A lysine near the end of a strand, flanked by other charged residues, is the centerpiece of this site on an S1 motif domain-containing protein from Sulfolobaceae. The binder is an antibody Fv. Every structure and binding change here is computed, not measured.

Target: MFFDDFQVGQKWESKGRTITDADVVIFTGMTGALNPLFLDEEYGKKTRFKGRIVPGLLTASIAVGLTYQLSSDPFGEGFVALTRLEMDAKRPVKIGDTLKAVIEVTDKKEREKDGRVYLTIRTLNQLGEEVMTLKMEILCNKRS

Starting antibody: VH: QVQLQQSGADLVRPGASVKLSCTASGFTRAQSRVHWVKQRPEQGLEWIGRIDLEDAELKYAPKFQDKATLTADTSSNTAYLQLSSLTSEDTAVYYCGRLTYHASWGQGTTLTVSS VL: DIVMTQSQKLMSTSVGDRVSITCKASQIIKNNLAWYQQKPGQSPKPLIYLASKRHTGVPDRFTGSGSGTDFTLTINNVQSDDLADYFCLQFYSLPYTFGAGTKLELK

Numbering runs sequentially along each chain. Antibody residues carry HC (heavy chain) or LC (light chain), and unprefixed residues are the target's. That lysine, Lys109, begins with salt bridges to HC Asp52 and HC Glu54 and a hydrogen bond to HC Ser32. Each design is built on and compared with the reference, the best design so far.

Problem: Is HC Arg33Ser + HC Tyr101Asp predicted to benefit engagement of the target?

Solution: No, it is highly detrimental. In the reference, HC Arg33 in CDR-H1 lies against Lys109 and hydrogen-bonds to the Glu110 backbone, while HC Tyr101 in CDR-H3 grazes Asp107 and Lys108. The variant cannot be placed reliably. Serine may be too short, or aspartate unwelcome near Asp107.

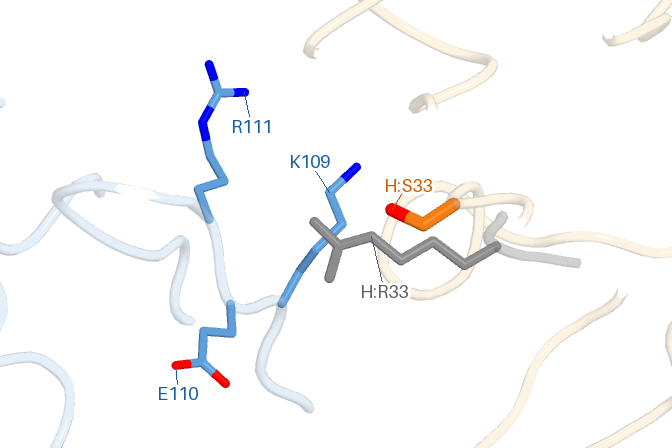
HC Arg33Ser, with the old side chain gray, the new one orange, and target Lys109, Glu110 and Arg111 blue. These views use one predicted model apiece and draw its polar contacts as dashes; the discussion ignores those that don't recur across predictions.

Problem: Briefly, what is the predicted effect of HC Ala30Gln + HC Gln31Tyr on binding?

Solution: It impairs it severely. Before the change, HC Ala30 in CDR-H1 nestles against Asp107 and Tyr118, and HC Gln31 hydrogen-bonds to Asp107. No trustworthy complex emerges afterward. Enlarging both neighbors may disturb the loop's fit, though neither can be blamed individually.

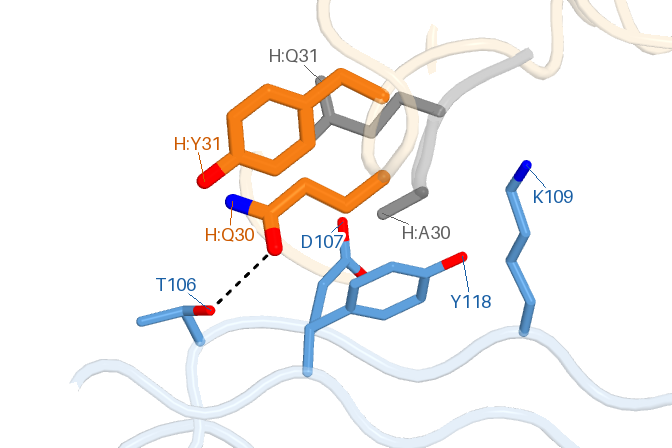
HC Ala30Gln + HC Gln31Tyr beside target Thr106, Asp107, Lys109 and Tyr118.

Problem: Is any binding penalty expected from LC Leu50Ile?

Solution: None, and no bonus either. LC Leu50 in CDR-L2 has no consistent partner, and isoleucine only brushes Val8. HC Tyr101 now rests on Lys108 and HC His102 hydrogen-bonds to the Thr106 backbone, but these additions bring no evident gain. The reference stays.

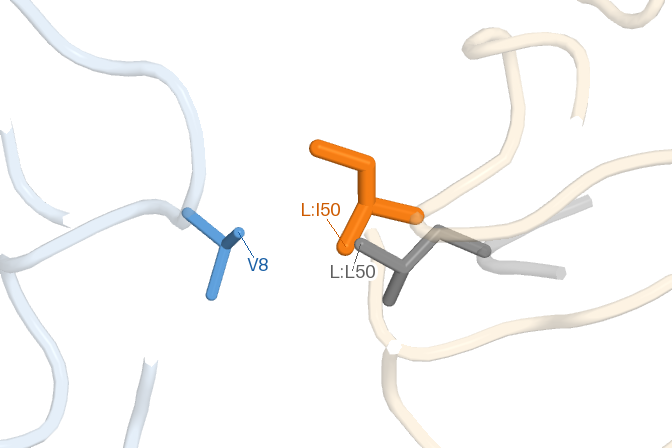
LC Leu50Ile near target Val8.

Problem: Is the HC Gln31His + HC Arg33Glu variant modelled as a stronger binder than the reference, or a weaker one?

Solution: A weaker one. The mutations replace the side chains that hydrogen-bond to Asp107 and the Glu110 backbone, and the resulting binding mode is uncertain. Glutamate might seem to suit nearby Lys109, but it cannot ordinarily donate a hydrogen bond to a backbone carbonyl. That may matter, as may the histidine.

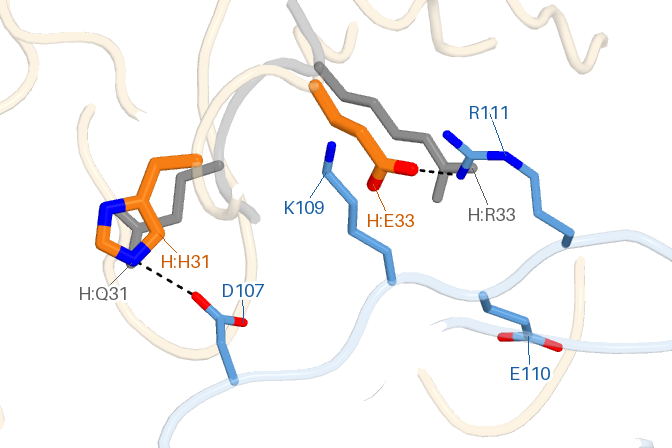
HC Gln31His + HC Arg33Glu with target Asp107, Lys109, Glu110 and Arg111.

Problem: Is the HC Arg33Gln variant predicted to bind less well than the reference?

Solution: No, it binds better in the model and becomes the reference. Glutamine keeps both the packing on Lys109 and the hydrogen bond to the Glu110 backbone. In CDR-H2, HC Asp52 and HC Asp55 gain salt bridges to Arg111 and HC Arg50 bonds to the Glu110 backbone, although HC Gln31 lets go of Asp107. Removing a positive charge near Lys109 and Arg111, while keeping a hydrogen-bond donor, plausibly lets this stretch settle in.

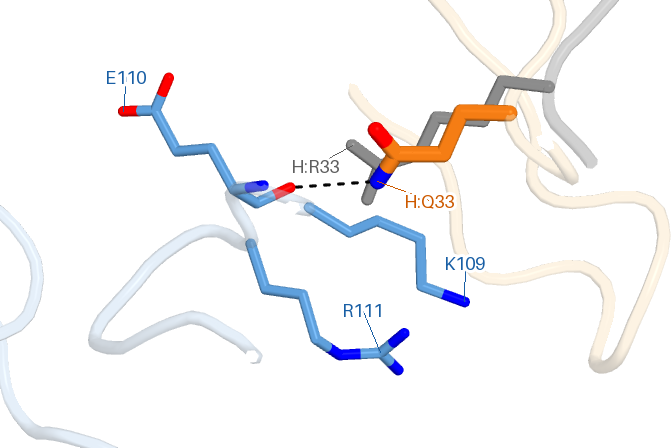
HC Arg33Gln alongside target Lys109, Glu110 and Arg111.

Problem: Can HC Tyr101Asp + LC Tyr96Asp be regarded as beneficial for predicted binding?

Solution: No, it is detrimental. HC Tyr101 packs against Val8 and Lys108, whereas aspartate there faces the like charge of Asp107. In CDR-L3, LC Tyr96 hydrogen-bonds to Glu110, and its replacement finds no lasting partner. LC Lys53 also loses its bond to the Val8 backbone. New hydrogen bonds from HC Arg29 to Tyr118 and from HC Glu57 to Glu112 apparently fail to compensate.

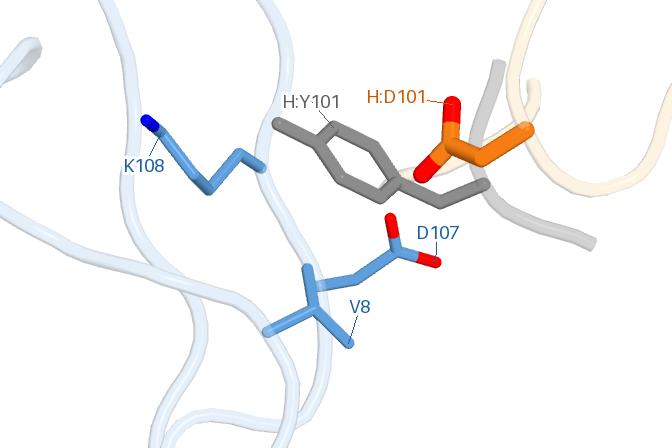
HC Tyr101Asp near target Val8, Asp107 and Lys108.

Problem: In brief, what does LC Leu50Ile do to predicted binding now that HC Gln33 is present?

Solution: Essentially nothing, so it is not kept. Leucine and isoleucine, alike in size and greasiness, both just skim Val8. The hydrogen bond from LC Lys53 to the Val8 backbone disappears without apparent cost.

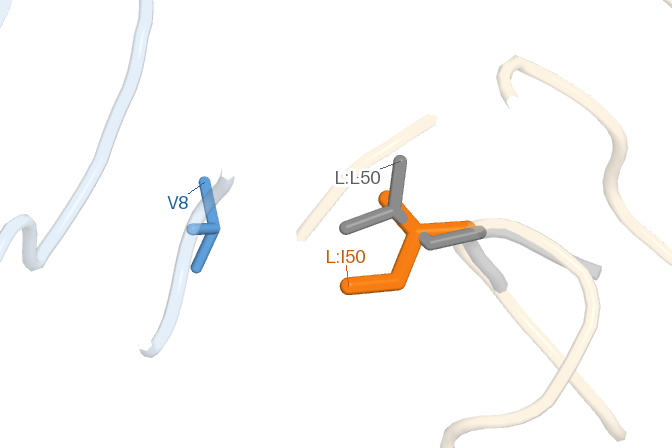
LC Leu50Ile beside target Val8.

Problem: Does HC Arg29Ile + LC Lys53Leu carry a computed binding penalty?

Solution: Yes, a large one. HC Arg29 in CDR-H1 forms a salt bridge with Glu137, lies against Arg84 despite their shared charge, and bonds to Lys109 through its backbone. LC Lys53 in CDR-L2 reaches the Val8 backbone. With both made hydrophobic, no dependable arrangement is found. Since the LC Lys53 bond has already proved expendable, losing the arginine is the likelier cause, though this is not isolated.

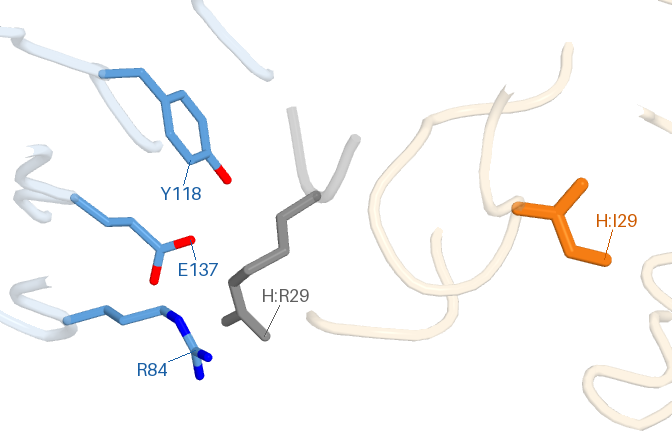
HC Arg29Ile, with the variant laid onto the earlier design's pose, near target Arg84, Tyr118 and Glu137.

Problem: Which better describes HC Asp55Phe + LC Lys53Pro in the prediction, a stronger binder or a weaker one?

Solution: A much weaker one, with no credible docked position. Phenylalanine cannot reproduce the salt bridge from HC Asp55 to Arg111. Proline gives up the side chain that reaches Val8 and may also strain CDR-L2. Either could contribute.

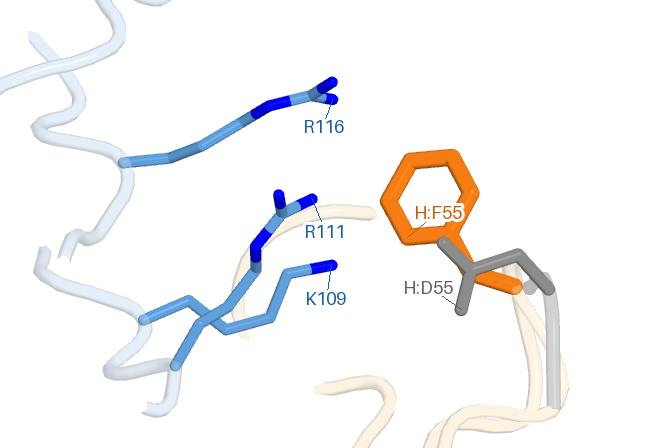
HC Asp55Phe with target Lys109, Arg111 and Arg116.

Problem: Is HC Arg98Phe + LC Leu50Ile expected to bind less well than the reference?

Solution: No, it is expected to bind better, and both mutations carry forward. LC Ile50 now packs properly on Val8, while position 98, at the base of CDR-H3, has no stable target contact with either side chain. HC Gln31 regains Asp107, HC Glu57 bonds to the Glu112 backbone despite their like charges, and LC Lys53 releases Val8. Isoleucine alone was neutral, so HC Phe98 seems to matter, perhaps by reshaping the loop, alone or in concert with it.

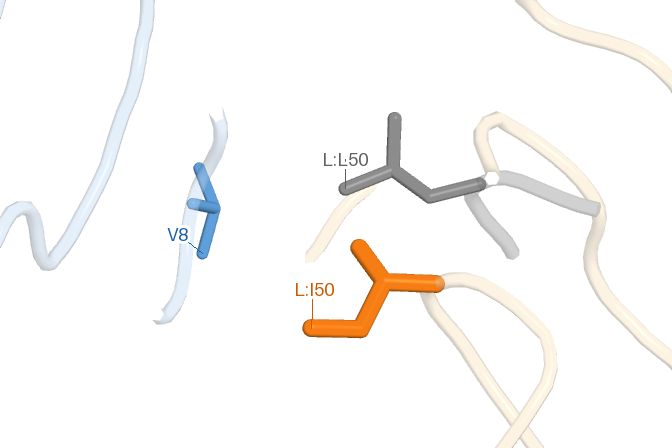
LC Leu50Ile next to target Val8.

Problem: Should HC Asp55Arg be counted as beneficial to modelled engagement?

Solution: No, it is strongly detrimental. The aspartate pairs with Arg111, and reversing its charge leaves the complex without a well-defined geometry. Loss of the salt bridge is the likely cause, perhaps compounded by repulsion from the target's arginines.

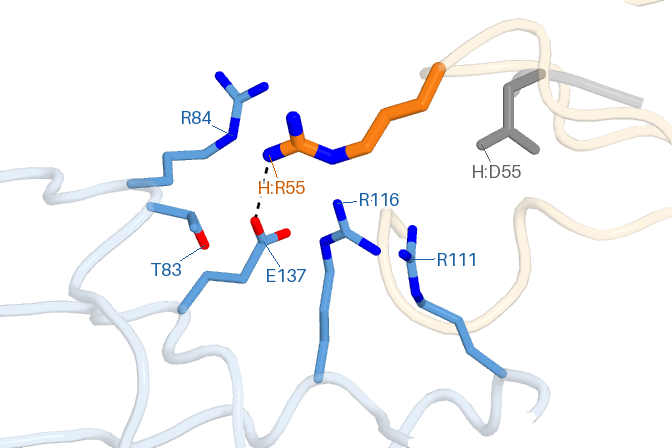
HC Asp55Arg with target Thr83, Arg84, Arg111, Arg116 and Glu137.

Problem: Briefly, how does HC Asp55Tyr affect predicted binding?

Solution: It impairs it greatly, and the antibody again has no reliable placement. Tyrosine can hydrogen-bond and stack against arginine, but it is bulky and uncharged. Its failure suggests that Arg111 calls for a compact acid, and that merely avoiding positive charge is not enough.

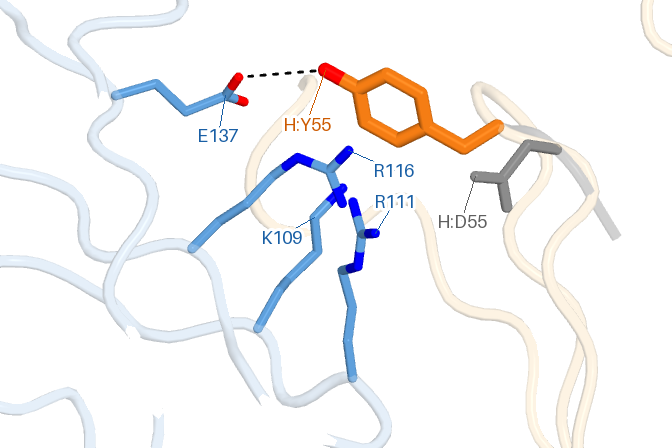
HC Asp55Tyr near target Lys109, Arg111, Arg116 and Glu137.

Problem: Any predicted binding penalty from HC Lys59Arg + LC Phe91His?

Solution: None; it is a bonus, and this design becomes the reference. HC Lys59 in CDR-H2 only grazes Glu112. Arginine lies against it and forms a salt bridge with Glu110, despite approaching the positive Lys142. HC Arg50 gains a salt bridge to Glu110 too. LC position 91 in CDR-L3 has no steady partner before or after. The broad guanidinium group offers the more visible explanation, but the histidine may help indirectly.

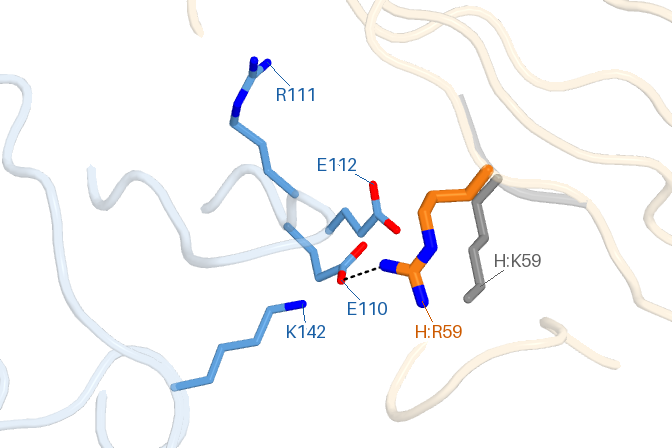
HC Lys59Arg among target Glu110, Arg111, Glu112 and Lys142.

Problem: Is the HC Tyr101Leu variant computed to be a stronger binder or a weaker one?

Solution: A weaker one. Tyrosine packs against both Val8 and Lys108, while leucine retains only Val8. Hydrophobicity alone seems insufficient, and the longer, flat ring probably supplies a surface for the lysine's hydrocarbon stem.

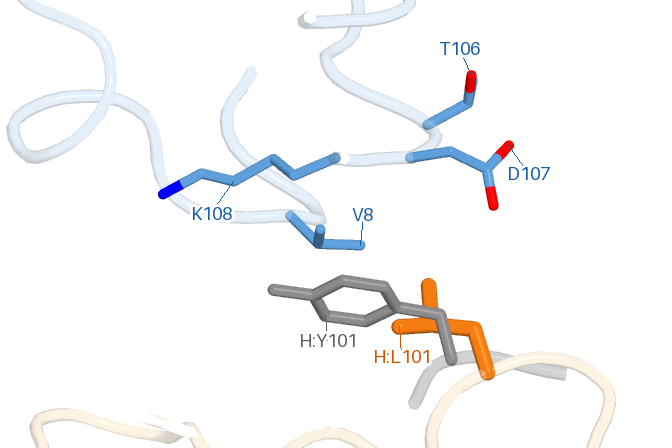
HC Tyr101Leu with target Val8, Thr106, Asp107 and Lys108.

Problem: Does HC Arg29Glu + HC Ala30Trp bind less well in the prediction?

Solution: Yes, less well. Glutamate turns the like-charge encounter with Arg84 into a salt bridge and keeps the backbone bond to Lys109, but gives up Glu137. Tryptophan retains alanine's packing on Asp107 and Tyr118, hydrogen-bonds to Asp107 and reaches Lys135. HC Tyr101 also settles against Asp107. These favorable-looking contacts do not explain the decline; the Glu137 pairing may be worth more, or the large ring may fit awkwardly.

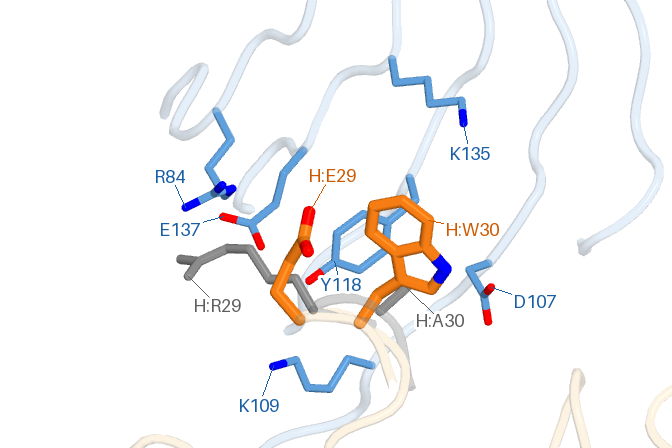
HC Arg29Glu + HC Ala30Trp with target Arg84, Asp107, Lys109, Tyr118, Lys135 and Glu137.

Problem: Can HC Arg59Lys + LC His91Gln be regarded as a predicted benefit?

Solution: No, it is detrimental. Lysine forms a salt bridge with Glu112 but abandons Glu110. HC Arg50 loses its Glu110 salt bridge as well, and LC Ile50 slips from Val8. LC Gln91, like histidine, makes no regular contact. This supports a preference for arginine facing Glu110, although LC position 91 again changes alongside it.

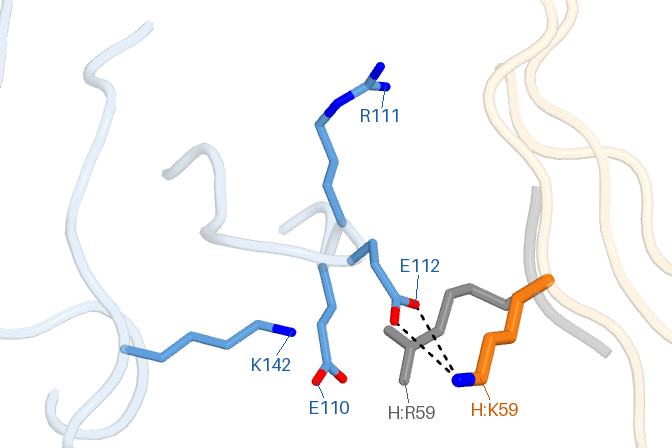
HC Arg59Lys near target Glu110, Arg111, Glu112 and Lys142.

Problem: In short, what do HC Asp55Leu + LC Asn31Leu mean for predicted binding?

Solution: They impair it sharply. HC Leu55 merely brushes Lys109 and Arg111 where aspartate made a salt bridge. HC Asp52 also loses Arg111, and HC Glu57 loses the Glu112 backbone. In CDR-L1, LC Asn31 grazes Gln7 and Val8, and leucine packs on Gln7. That small gain apparently cannot offset the loosening of CDR-H2.

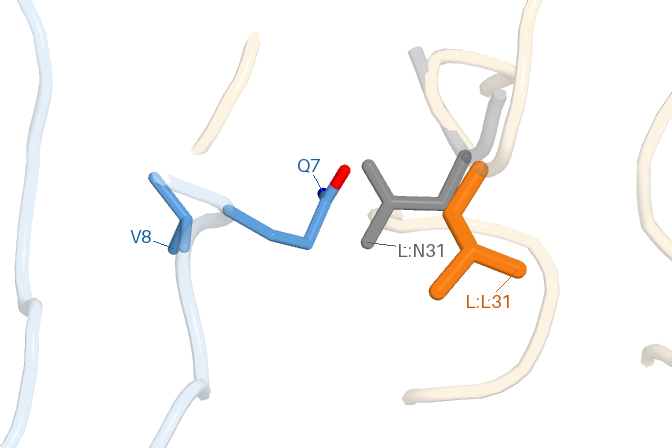
LC Asn31Leu beside target Gln7 and Val8.

The best design overall carries HC Arg33Gln + HC Lys59Arg + HC Arg98Phe + LC Leu50Ile + LC Phe91His. It is predicted to bind far better than the starting antibody, with moderate confidence in the modelled interface.

Final antibody: VH: QVQLQQSGADLVRPGASVKLSCTASGFTRAQSQVHWVKQRPEQGLEWIGRIDLEDAELRYAPKFQDKATLTADTSSNTAYLQLSSLTSEDTAVYYCGFLTYHASWGQGTTLTVSS VL: DIVMTQSQKLMSTSVGDRVSITCKASQIIKNNLAWYQQKPGQSPKPLIYIASKRHTGVPDRFTGSGSGTDFTLTINNVQSDDLADYFCLQHYSLPYTFGAGTKLELK

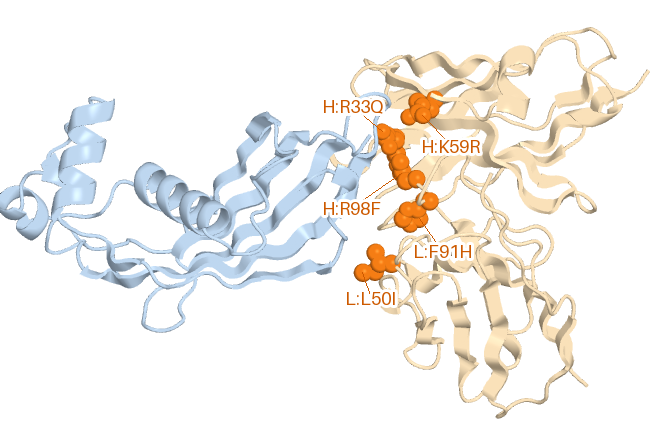
The whole final complex, with the target pale blue, the antibody pale orange, and side chains that differ from the start as orange spheres.

The predictions favor a binder that matches the charged run from Lys109 to Glu112 residue by residue. Acids at HC 52, 54 and 55 meet Lys109 and Arg111, with aspartate at HC 55 preferred over every replacement tried. Arginines at HC 50 and 59 meet Glu110. At HC 33, neutral glutamine packs on Lys109 and bonds to the Glu110 backbone.

Around that core, the favored design keeps HC Arg29 for Glu137, a small HC Ala30 against Asp107 and Tyr118, and an aromatic HC Tyr101 across Val8 and Lys108. LC Ile50 adds packing on Val8 in the company of HC Phe98. The predictions argue against removing the acid at HC 55 or the ring at HC 101. Less directly, since these changes come only in pairs, they discourage bulk at HC 30, replacing HC Arg29, and placing new acids near Asp107 or Glu110.